The binder covered a surface made of an exposed β-strand and the helix beside it, on a YbgC/FadM family acyl-CoA thioesterase. The strand offered backbone hydrogen bonds, and the helix a mix of hydrophobic and charged side chains.

Target sequence: MTRHSFPVRIYYEDTDFSGNVYHAAYLKFFERGRTEFLRDEGIHHSELAAEGIAFAVRSMEIAFDGAAHIDDLLDVTTEIAAVSGARLTLAQTILRDGVVLTRASVIVVAIRTSGGAARMPAAIRALADKKGTD

Starting design, a 63-residue minibinder: DEYYNMTLTLRAKDFEPVLSMDEEDTRKFVKEEWKKRKKEEGMTMSFEEFYEVVMYLVKEFSQ

Here is the predicted structure of the unmutated complex.
Amino acid sequence: MTRHSFPVRIYYEDTDFSGNVYHAAYLKFFERGRTEFLRDEGIHHSELAAEGIAFAVRSMEIAFDGAAHIDDLLDVTTEIAAVSGARLTLAQTILRDGVVLTRASVIVVAIRTSGGAARMPAAIRALADKKGTD
Amino acid sequence: DEYYNMTLTLRAKDFEPVLSMDEEDTRKFVKEEWKKRKKEEGMTMSFEEFYEVVMYLVKEFSQ
Repeated sequence: MTRHSFPVRIYYEDTDFSGNVYHAAYLKFFERGRTEFLRDEGIHHSELAAEGIAFAVRSMEIAFDGAAHIDDLLDVTTEIAAVSGARLTLAQTILRDGVVLTRASVIVVAIRTSGGAARMPAAIRALADKKGTD
Repeated sequence: DEYYNMTLTLRAKDFEPVLSMDEEDTRKFVKEEWKKRKKEEGMTMSFEEFYEVVMYLVKEFSQ
């Protein structure tokens, strides 16, 4: 089981006047969830950038099933669905008390900061191998 | 408004033109995309919500 969990508390800055969380805020929570997933595996964006590698989102499919509100404590989950060449596909969810509010499928590509595609770093490919041994 | 059963698919290639536009042209472009998706995909998101989602993702598309 390689599902990563990252807690996010909803603050007023995340909400509109009525207390509903902005749709764009969920994307920020997903991005933070991906970053912390990689960090917990020892993979840091700043260190990759020093090696000339960055990630760009190629696509995101998002299903919005329910709203979050002020003071909610959300669980942002991330797991690897696939790794192939320069691509990393991540399945993400946002839950409140075990109830799914938002789901995403995110395709991320490794790129050279100088331009062009980069091979997915070995550390990330190793994560996919761990998923496959279960 | 209504969050229920709404799915949104955003691809970097669909918004690549935005990277070279000013704010006024960006809003026009995104508004036409928003109208298309409301009509063809049943999207229920307001324009301003969709615009903010797109502008956030454009940062992620370009790093």

All structures and binding effects here were computed rather than measured, and may be mistaken.

At the start, the binder's first strand paired with the target's between target R58 and F64. The binder's third helix lay across target H23, A24, L27, K28 and E31 and reached target V57.

Mutant 1 combined Y3T, T9W and M45L. Loop residue Y3 had rested against target H23, G66 and A67, strand residue T9 had grazed target M60 and E61, and loop residue M45 had met target H23 and F64. Our model estimated that the changes greatly diminished binding. No reliable pose emerged, so contacts could not explain the loss, and the starting design stayed.

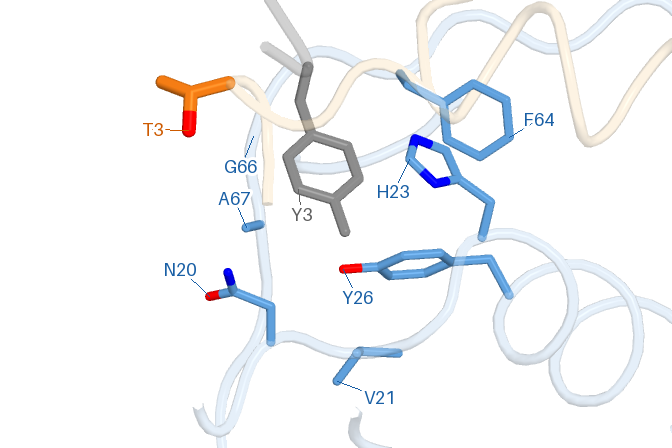
Y3T, overlaid on the earlier pose near target N20, V21, H23, Y26, F64, G66 and A67, with the old side chain gray, the new one orange and target residues blue. These views use one predicted model apiece and draw its polar contacts as dashes; the text follows the consensus of the predictions, so the two can differ.

Mutant 2 made M6L in the first strand, where methionine had both touched target F64 and bonded to its backbone. The change was predicted to be roughly affinity-neutral and was not kept. Leucine preserved both interactions, suggesting that either hydrophobic side chain could serve.

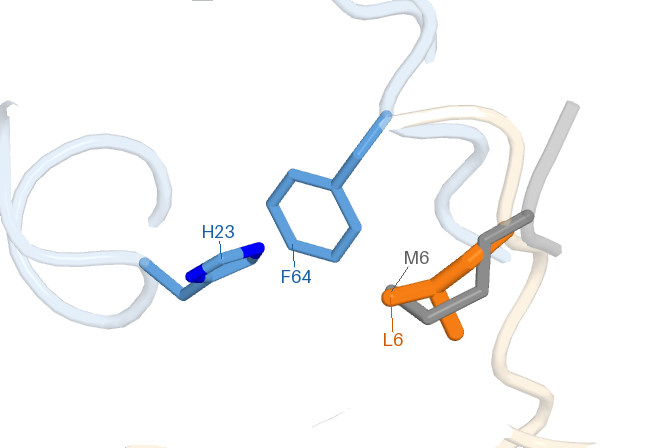
M6L beside target H23 and F64.

Mutant 3 paired N5R in the strand with E52I in the third helix. N5 had only brushed target F64 and D65, and E52 target A24. The modelled interface became weaker, and the pair was dropped. R5 leaned on target D65, while I52 stayed peripheral. Binder Y4 gained contacts, but Y3 and V53 lost their packing with target H23, and T7 with target E61, perhaps a poor exchange.

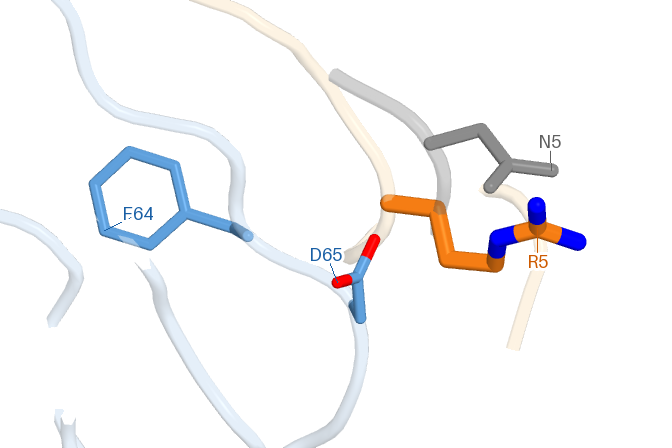
N5R near target F64 and D65, with the old binder overlaid on the new pose.

Mutant 4 carried M45L and E49Q. M45 had lain against target H23 and F64, and E49, in the third helix, had hydrogen-bonded to that histidine. This variant was a keeper, predicted to bind better, and became the best design so far. L45 retained target H23, Q49 gave up the hydrogen bond, and binder Y4 replaced Y3 against the histidine while also reaching target D65. That rearrangement may have helped, though neither change was isolated.

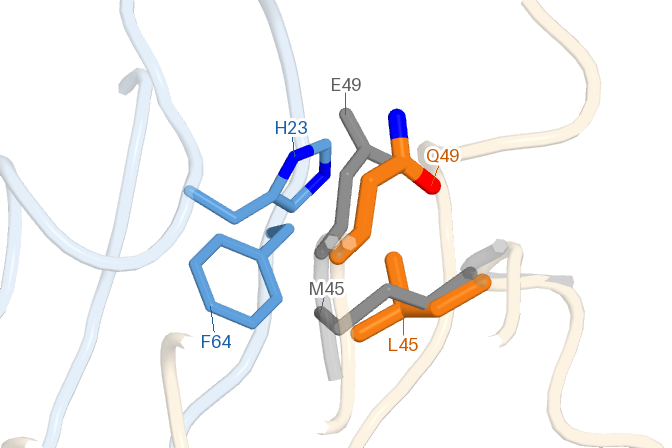
M45L and E49Q with target H23 and F64.

Mutant 5 introduced R11V and Y56D. Strand residue R11 had touched target S59, and Y56, in the third helix, had covered target L27 and K28. Our model estimated that binding diminished, so neither was kept. V11 made only glancing contact, and D56 formed a salt bridge with target K28 but left target L27. The charge pair apparently did not repay the lost packing.

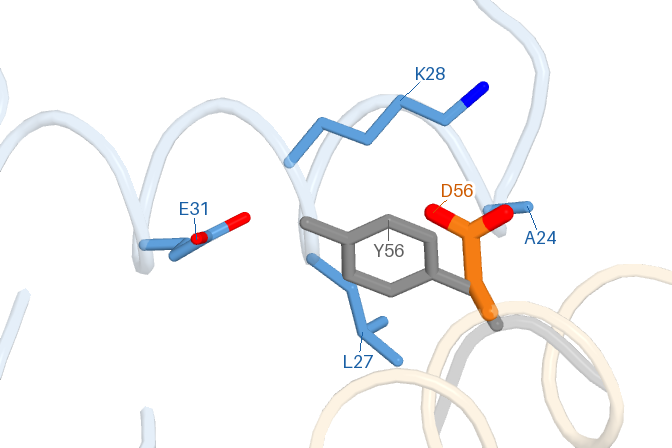
Y56D with target A24, L27, K28 and E31.

Mutant 6 made L57F in the third helix, where leucine had contacted target L27, V57 and M60. The change was computed to enhance affinity and was carried forward. F57 lay against target V57, S59 and M60, and binder L8 gained target F64, although R11 and F61 loosened their contacts. The broad ring probably covered the face of the target strand better than leucine had.

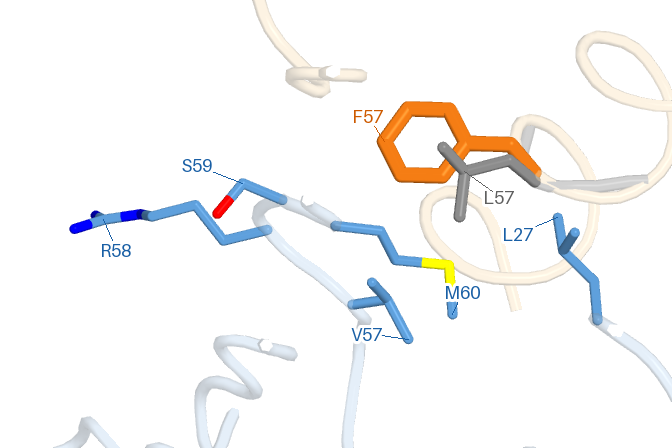
L57F among target L27, V57, R58, S59 and M60.

Mutant 7 combined L8K and F61M. Strand residue L8 had bonded to the backbone of target I62 and nestled against target F64, while F61, late in the third helix, had skimmed target A56 and V57. The predicted interface became much weaker, and both changes were discarded. K8 hardly reached target I62, and M61 stayed marginal. The strand slipped, with binder L10 now pairing with target I62 and binder A12 with target M60. A charge in a hydrophobic position plausibly disfavored the original alignment.

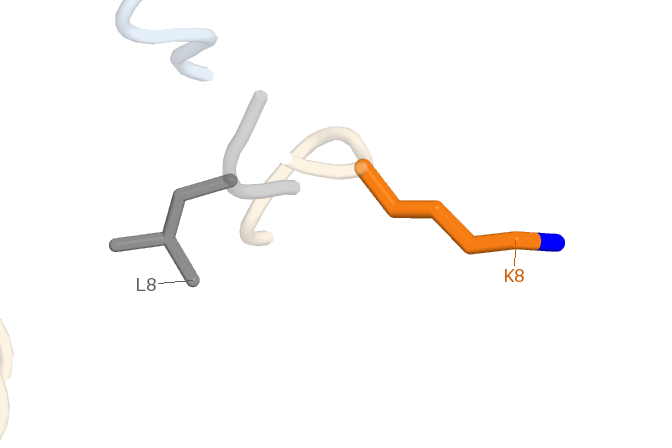
L8K, with the old binder overlaid on the new pose and no target residue near enough to draw.

Mutant 8 made Y56E, replacing a tyrosine that had touched target L27 and K28 and hydrogen-bonded to target E31. The prediction was no real gain or loss, so tyrosine stayed. E56 lost the hydrogen bond but held the other contacts. Being longer than aspartate, glutamate could apparently still reach the target leucine.

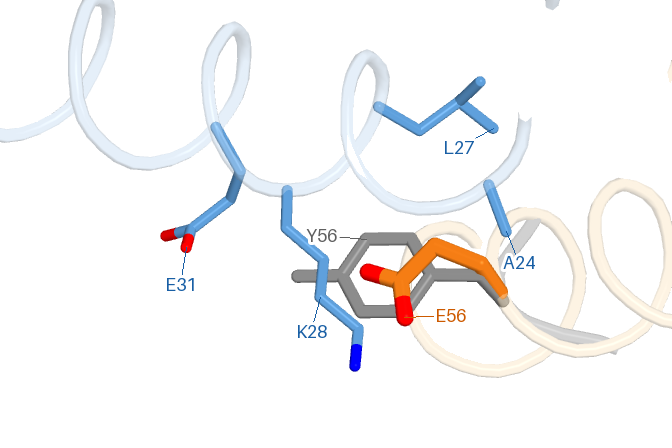
Y56E with target A24, L27, K28 and E31.

Mutant 9 joined Y3R, E52M and Y56E. Y3 had bonded through its backbone to target H23, E52 had grazed target Y22 and A24, and Y56 had engaged target L27, K28 and E31. Our model estimated essentially unchanged binding, and the set was not adopted. R3 added a salt bridge to target D16, M52 settled against target Y22 and A24, and E56 behaved as before. The added contacts may have been too exposed to matter.

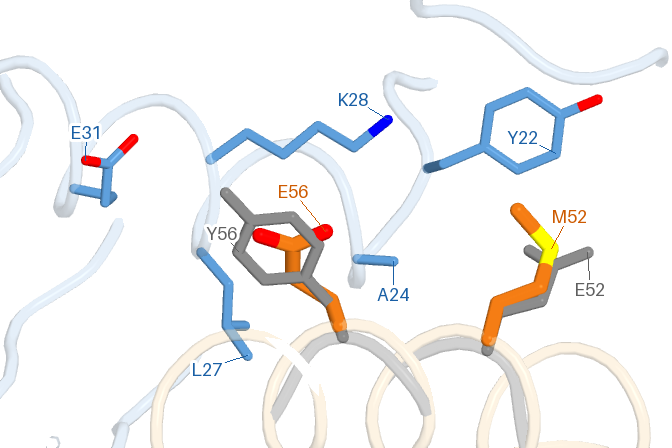
Y56E and E52M with target Y22, A24, L27, K28 and E31.

Mutant 10 paired L8N with F61M. L8 had held target I62 and F64, and F61 had lightly met target A56 and V57. The pair was predicted to reduce affinity sharply and was dropped. The strand slid along its partner, with N8 bonding to the backbone of target F64 and binder L10 to that of target I62, while M61 had no stable contact. This suggested that even an uncharged polar residue suited position 8 poorly, although both slipped mutants also carried F61M.

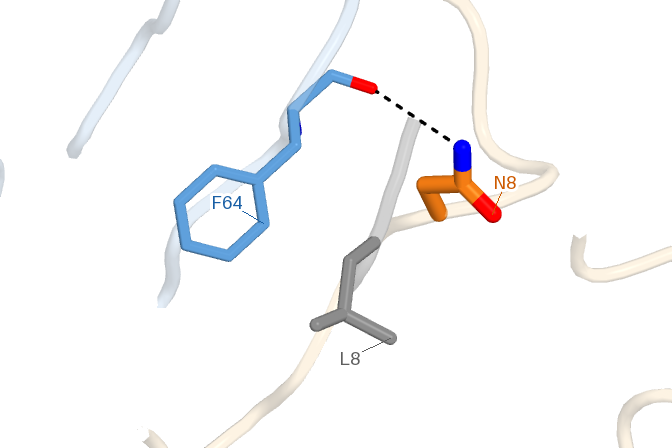
L8N near target F64, with the old binder overlaid on the new pose.

Mutant 11 carried A12L and F61E. A12, in the first helix, had touched target R58 and bonded to its backbone, and F61 had sat at the fringe of target A56 and V57. The computed interface became weaker, so the best design so far stood. L12 kept alanine's interactions and E61 met target A56, but binder E60 lost its backbone bond to target V57. Either change might have displaced that end of the third helix.

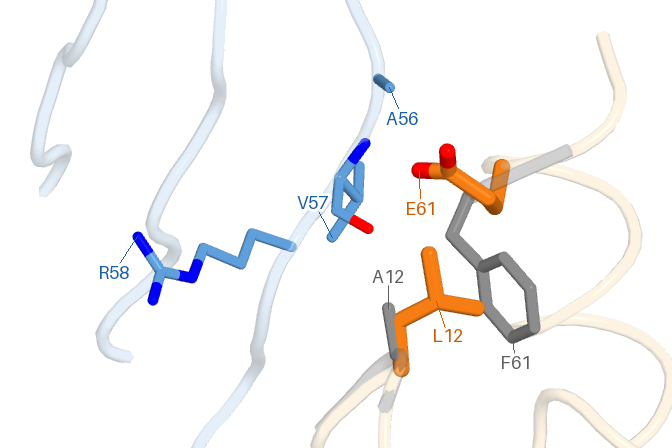
A12L and F61E with target A56, V57 and R58.

Mutant 12 combined Y3R, E52M and F61A. Y3 had made its backbone bond to target H23, while E52 had brushed target Y22 and A24, and F61 target A56 and V57. Predicted binding neither rose nor fell appreciably, and the set was left behind. R3 again paired with target D16, M52 touched target Y22, and A61 remained marginal. The ring at position 61 appeared dispensable.

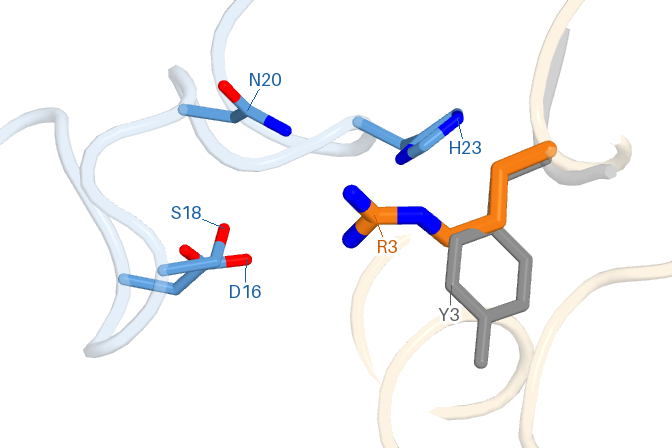
Y3R with target D16, S18, N20 and H23.

Mutant 13 brought together L8I, Y56E and F61A. L8 had engaged target I62 and F64, Y56 target L27, K28 and E31, and F61, faintly, target A56 and V57. Our model estimated that binding improved, and all three entered the best design so far. I8 kept leucine's interactions, E56 held target L27 and K28 despite the nearby negative charge of target E31, and A61 stayed peripheral. Binder T7 gained target A63. The β-branched isoleucine may have steadied the strand, but L8I was never tested alone.

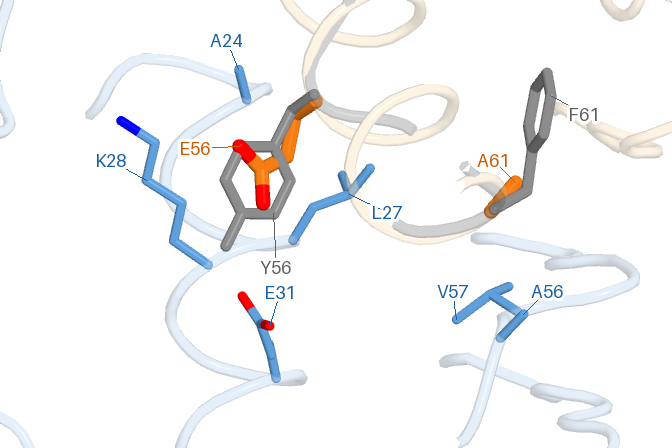
Y56E and F61A with target A24, L27, K28, E31, A56 and V57.

Mutant 14 made R11Y, where arginine had only skimmed target R58 and S59. The change was modelled as about affinity-neutral and was not retained. Y11 rested on target S59, but a small polar serine probably offered the ring little to bury.

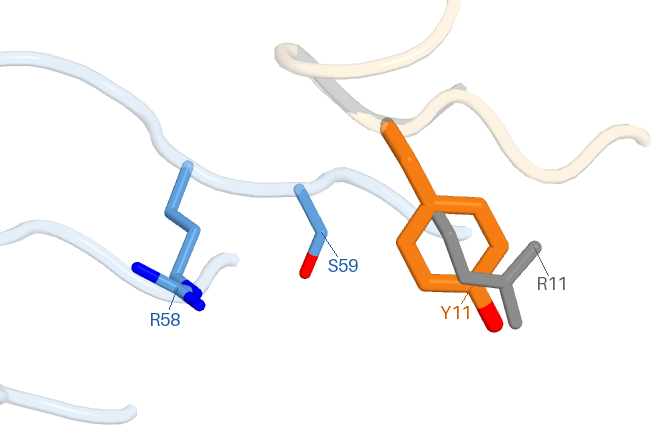
R11Y beside target R58 and S59.

Mutant 15 made T7V in the strand, where threonine had contacted target E61 and A63. The predicted interface became neither clearly stronger nor weaker, so threonine remained. The similarly shaped valine made the same contacts, implying that the hydroxyl mattered little.

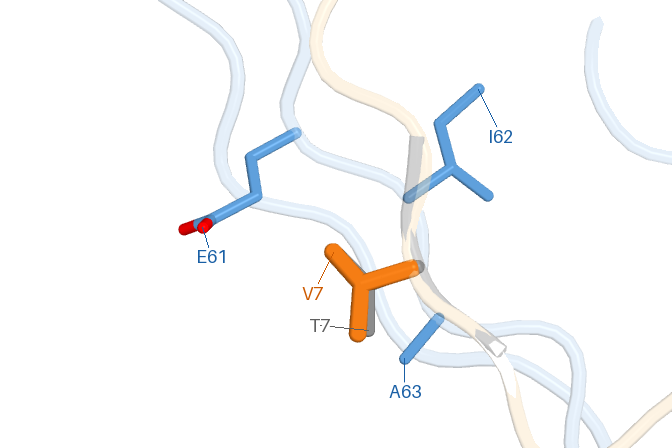
T7V with target E61, I62 and A63.

Mutant 16 combined I8E, R11M and A61I. I8 had held target I62 and F64, while R11 had grazed target R58 and S59, and A61 target A56 and V57. This variant was dropped, being predicted to bind far worse. E8 kept the backbone bond but lost target F64, M11 touched target S59, and I61 stayed marginal. Trading hydrophobic contact for a charge at position 8 seemed the likeliest cause, though it was not isolated.

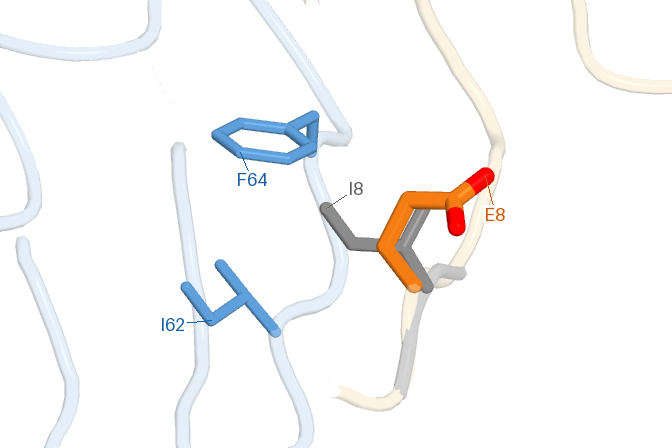
I8E with target I62 and F64.

Mutant 17 paired L10A with E60D. Strand residue L10 had bonded to the backbone of target M60. E60, in the third helix, had touched target E31 and V57, bonded to the latter's backbone and formed a salt bridge with target R34. Our model estimated little change in binding, and neither was kept. The backbone bonds and salt bridge survived, which probably explained the tolerance for shorter side chains.

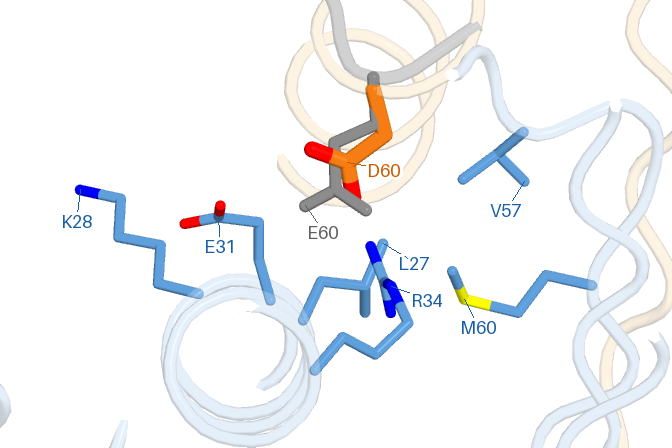
E60D among target L27, K28, E31, R34, V57 and M60.

Mutant 18 carried L10V and R11A. L10 had paired with target M60, and R11 had lightly met target R58 and S59. The pair was computed to be roughly affinity-neutral and was set aside. V10 kept the backbone bond and A11 the faint contacts, suggesting that this stretch relied mainly on its backbone.

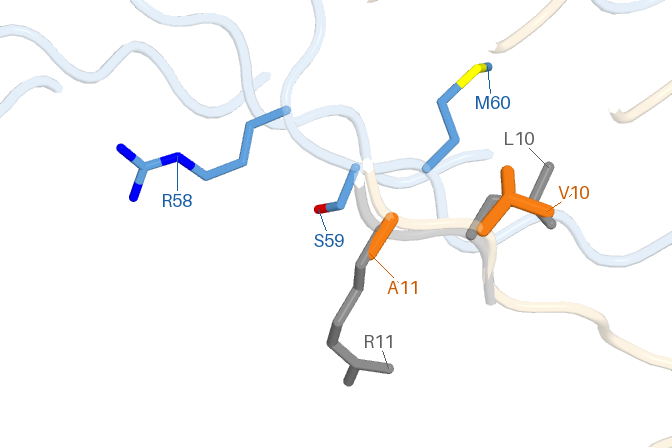
L10V and R11A with target R58, S59 and M60.

Mutant 19 combined M6Y and I8K. Both old side chains had lain against target F64, with the backbone of M6 bonded to that residue and the backbone of I8 to target I62. The modelled interface became far weaker, and the pair was rejected. Y6 touched target A63 instead, K8 merely grazed target M60, and both lost their backbone bonds. This fitted a need for a hydrophobic residue at position 8, although the bulky tyrosine may have contributed.

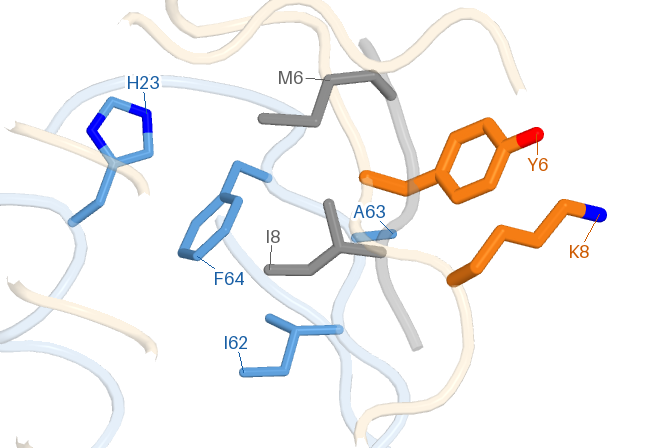
M6Y and I8K with target H23, I62, A63 and F64.

The best design overall was mutant 13, carrying L8I, M45L, E49Q, Y56E, L57F and F61A. It was predicted to bind far better than the start, with a confidently modelled interface.

Final sequence: DEYYNMTITLRAKDFEPVLSMDEEDTRKFVKEEWKKRKKEEGMTLSFEQFYEVVMEFVKEASQ

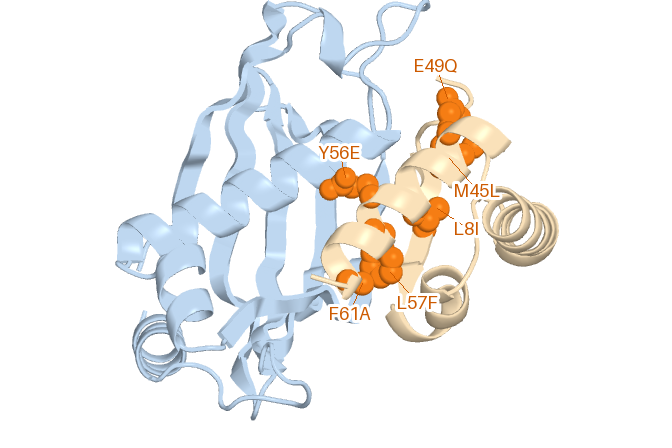
The whole final complex, with the target pale blue, the binder pale orange and the side chains that differ from the start as orange spheres.

Overall, the predictions favored a binder strand paired through positions 6, 8, 10 and 12 with the backbone of target F64, I62, M60 and R58. Against target F64 they favored hydrophobic side chains: methionine or leucine at 6, and isoleucine or leucine at 8. Binder positions 7, 10 and 11 were more permissive. Around target H23, the favored arrangement placed binder Y4, L45 and V53 against the histidine, with glutamine at 49.

On the binder's third helix, the predictions favored phenylalanine at 57 over the target strand. They accepted tyrosine or glutamate at 56, both long enough to reach target L27, either acid at 60 facing target R34, and a mere alanine at 61. Extra contacts from binder positions 3 and 52 brought no predicted gain. The predictions argued against combinations that lost the contact between binder 56 and target L27 or the backbone bond between binder 60 and target V57, and most strongly against those with a charged or polar residue at binder position 8.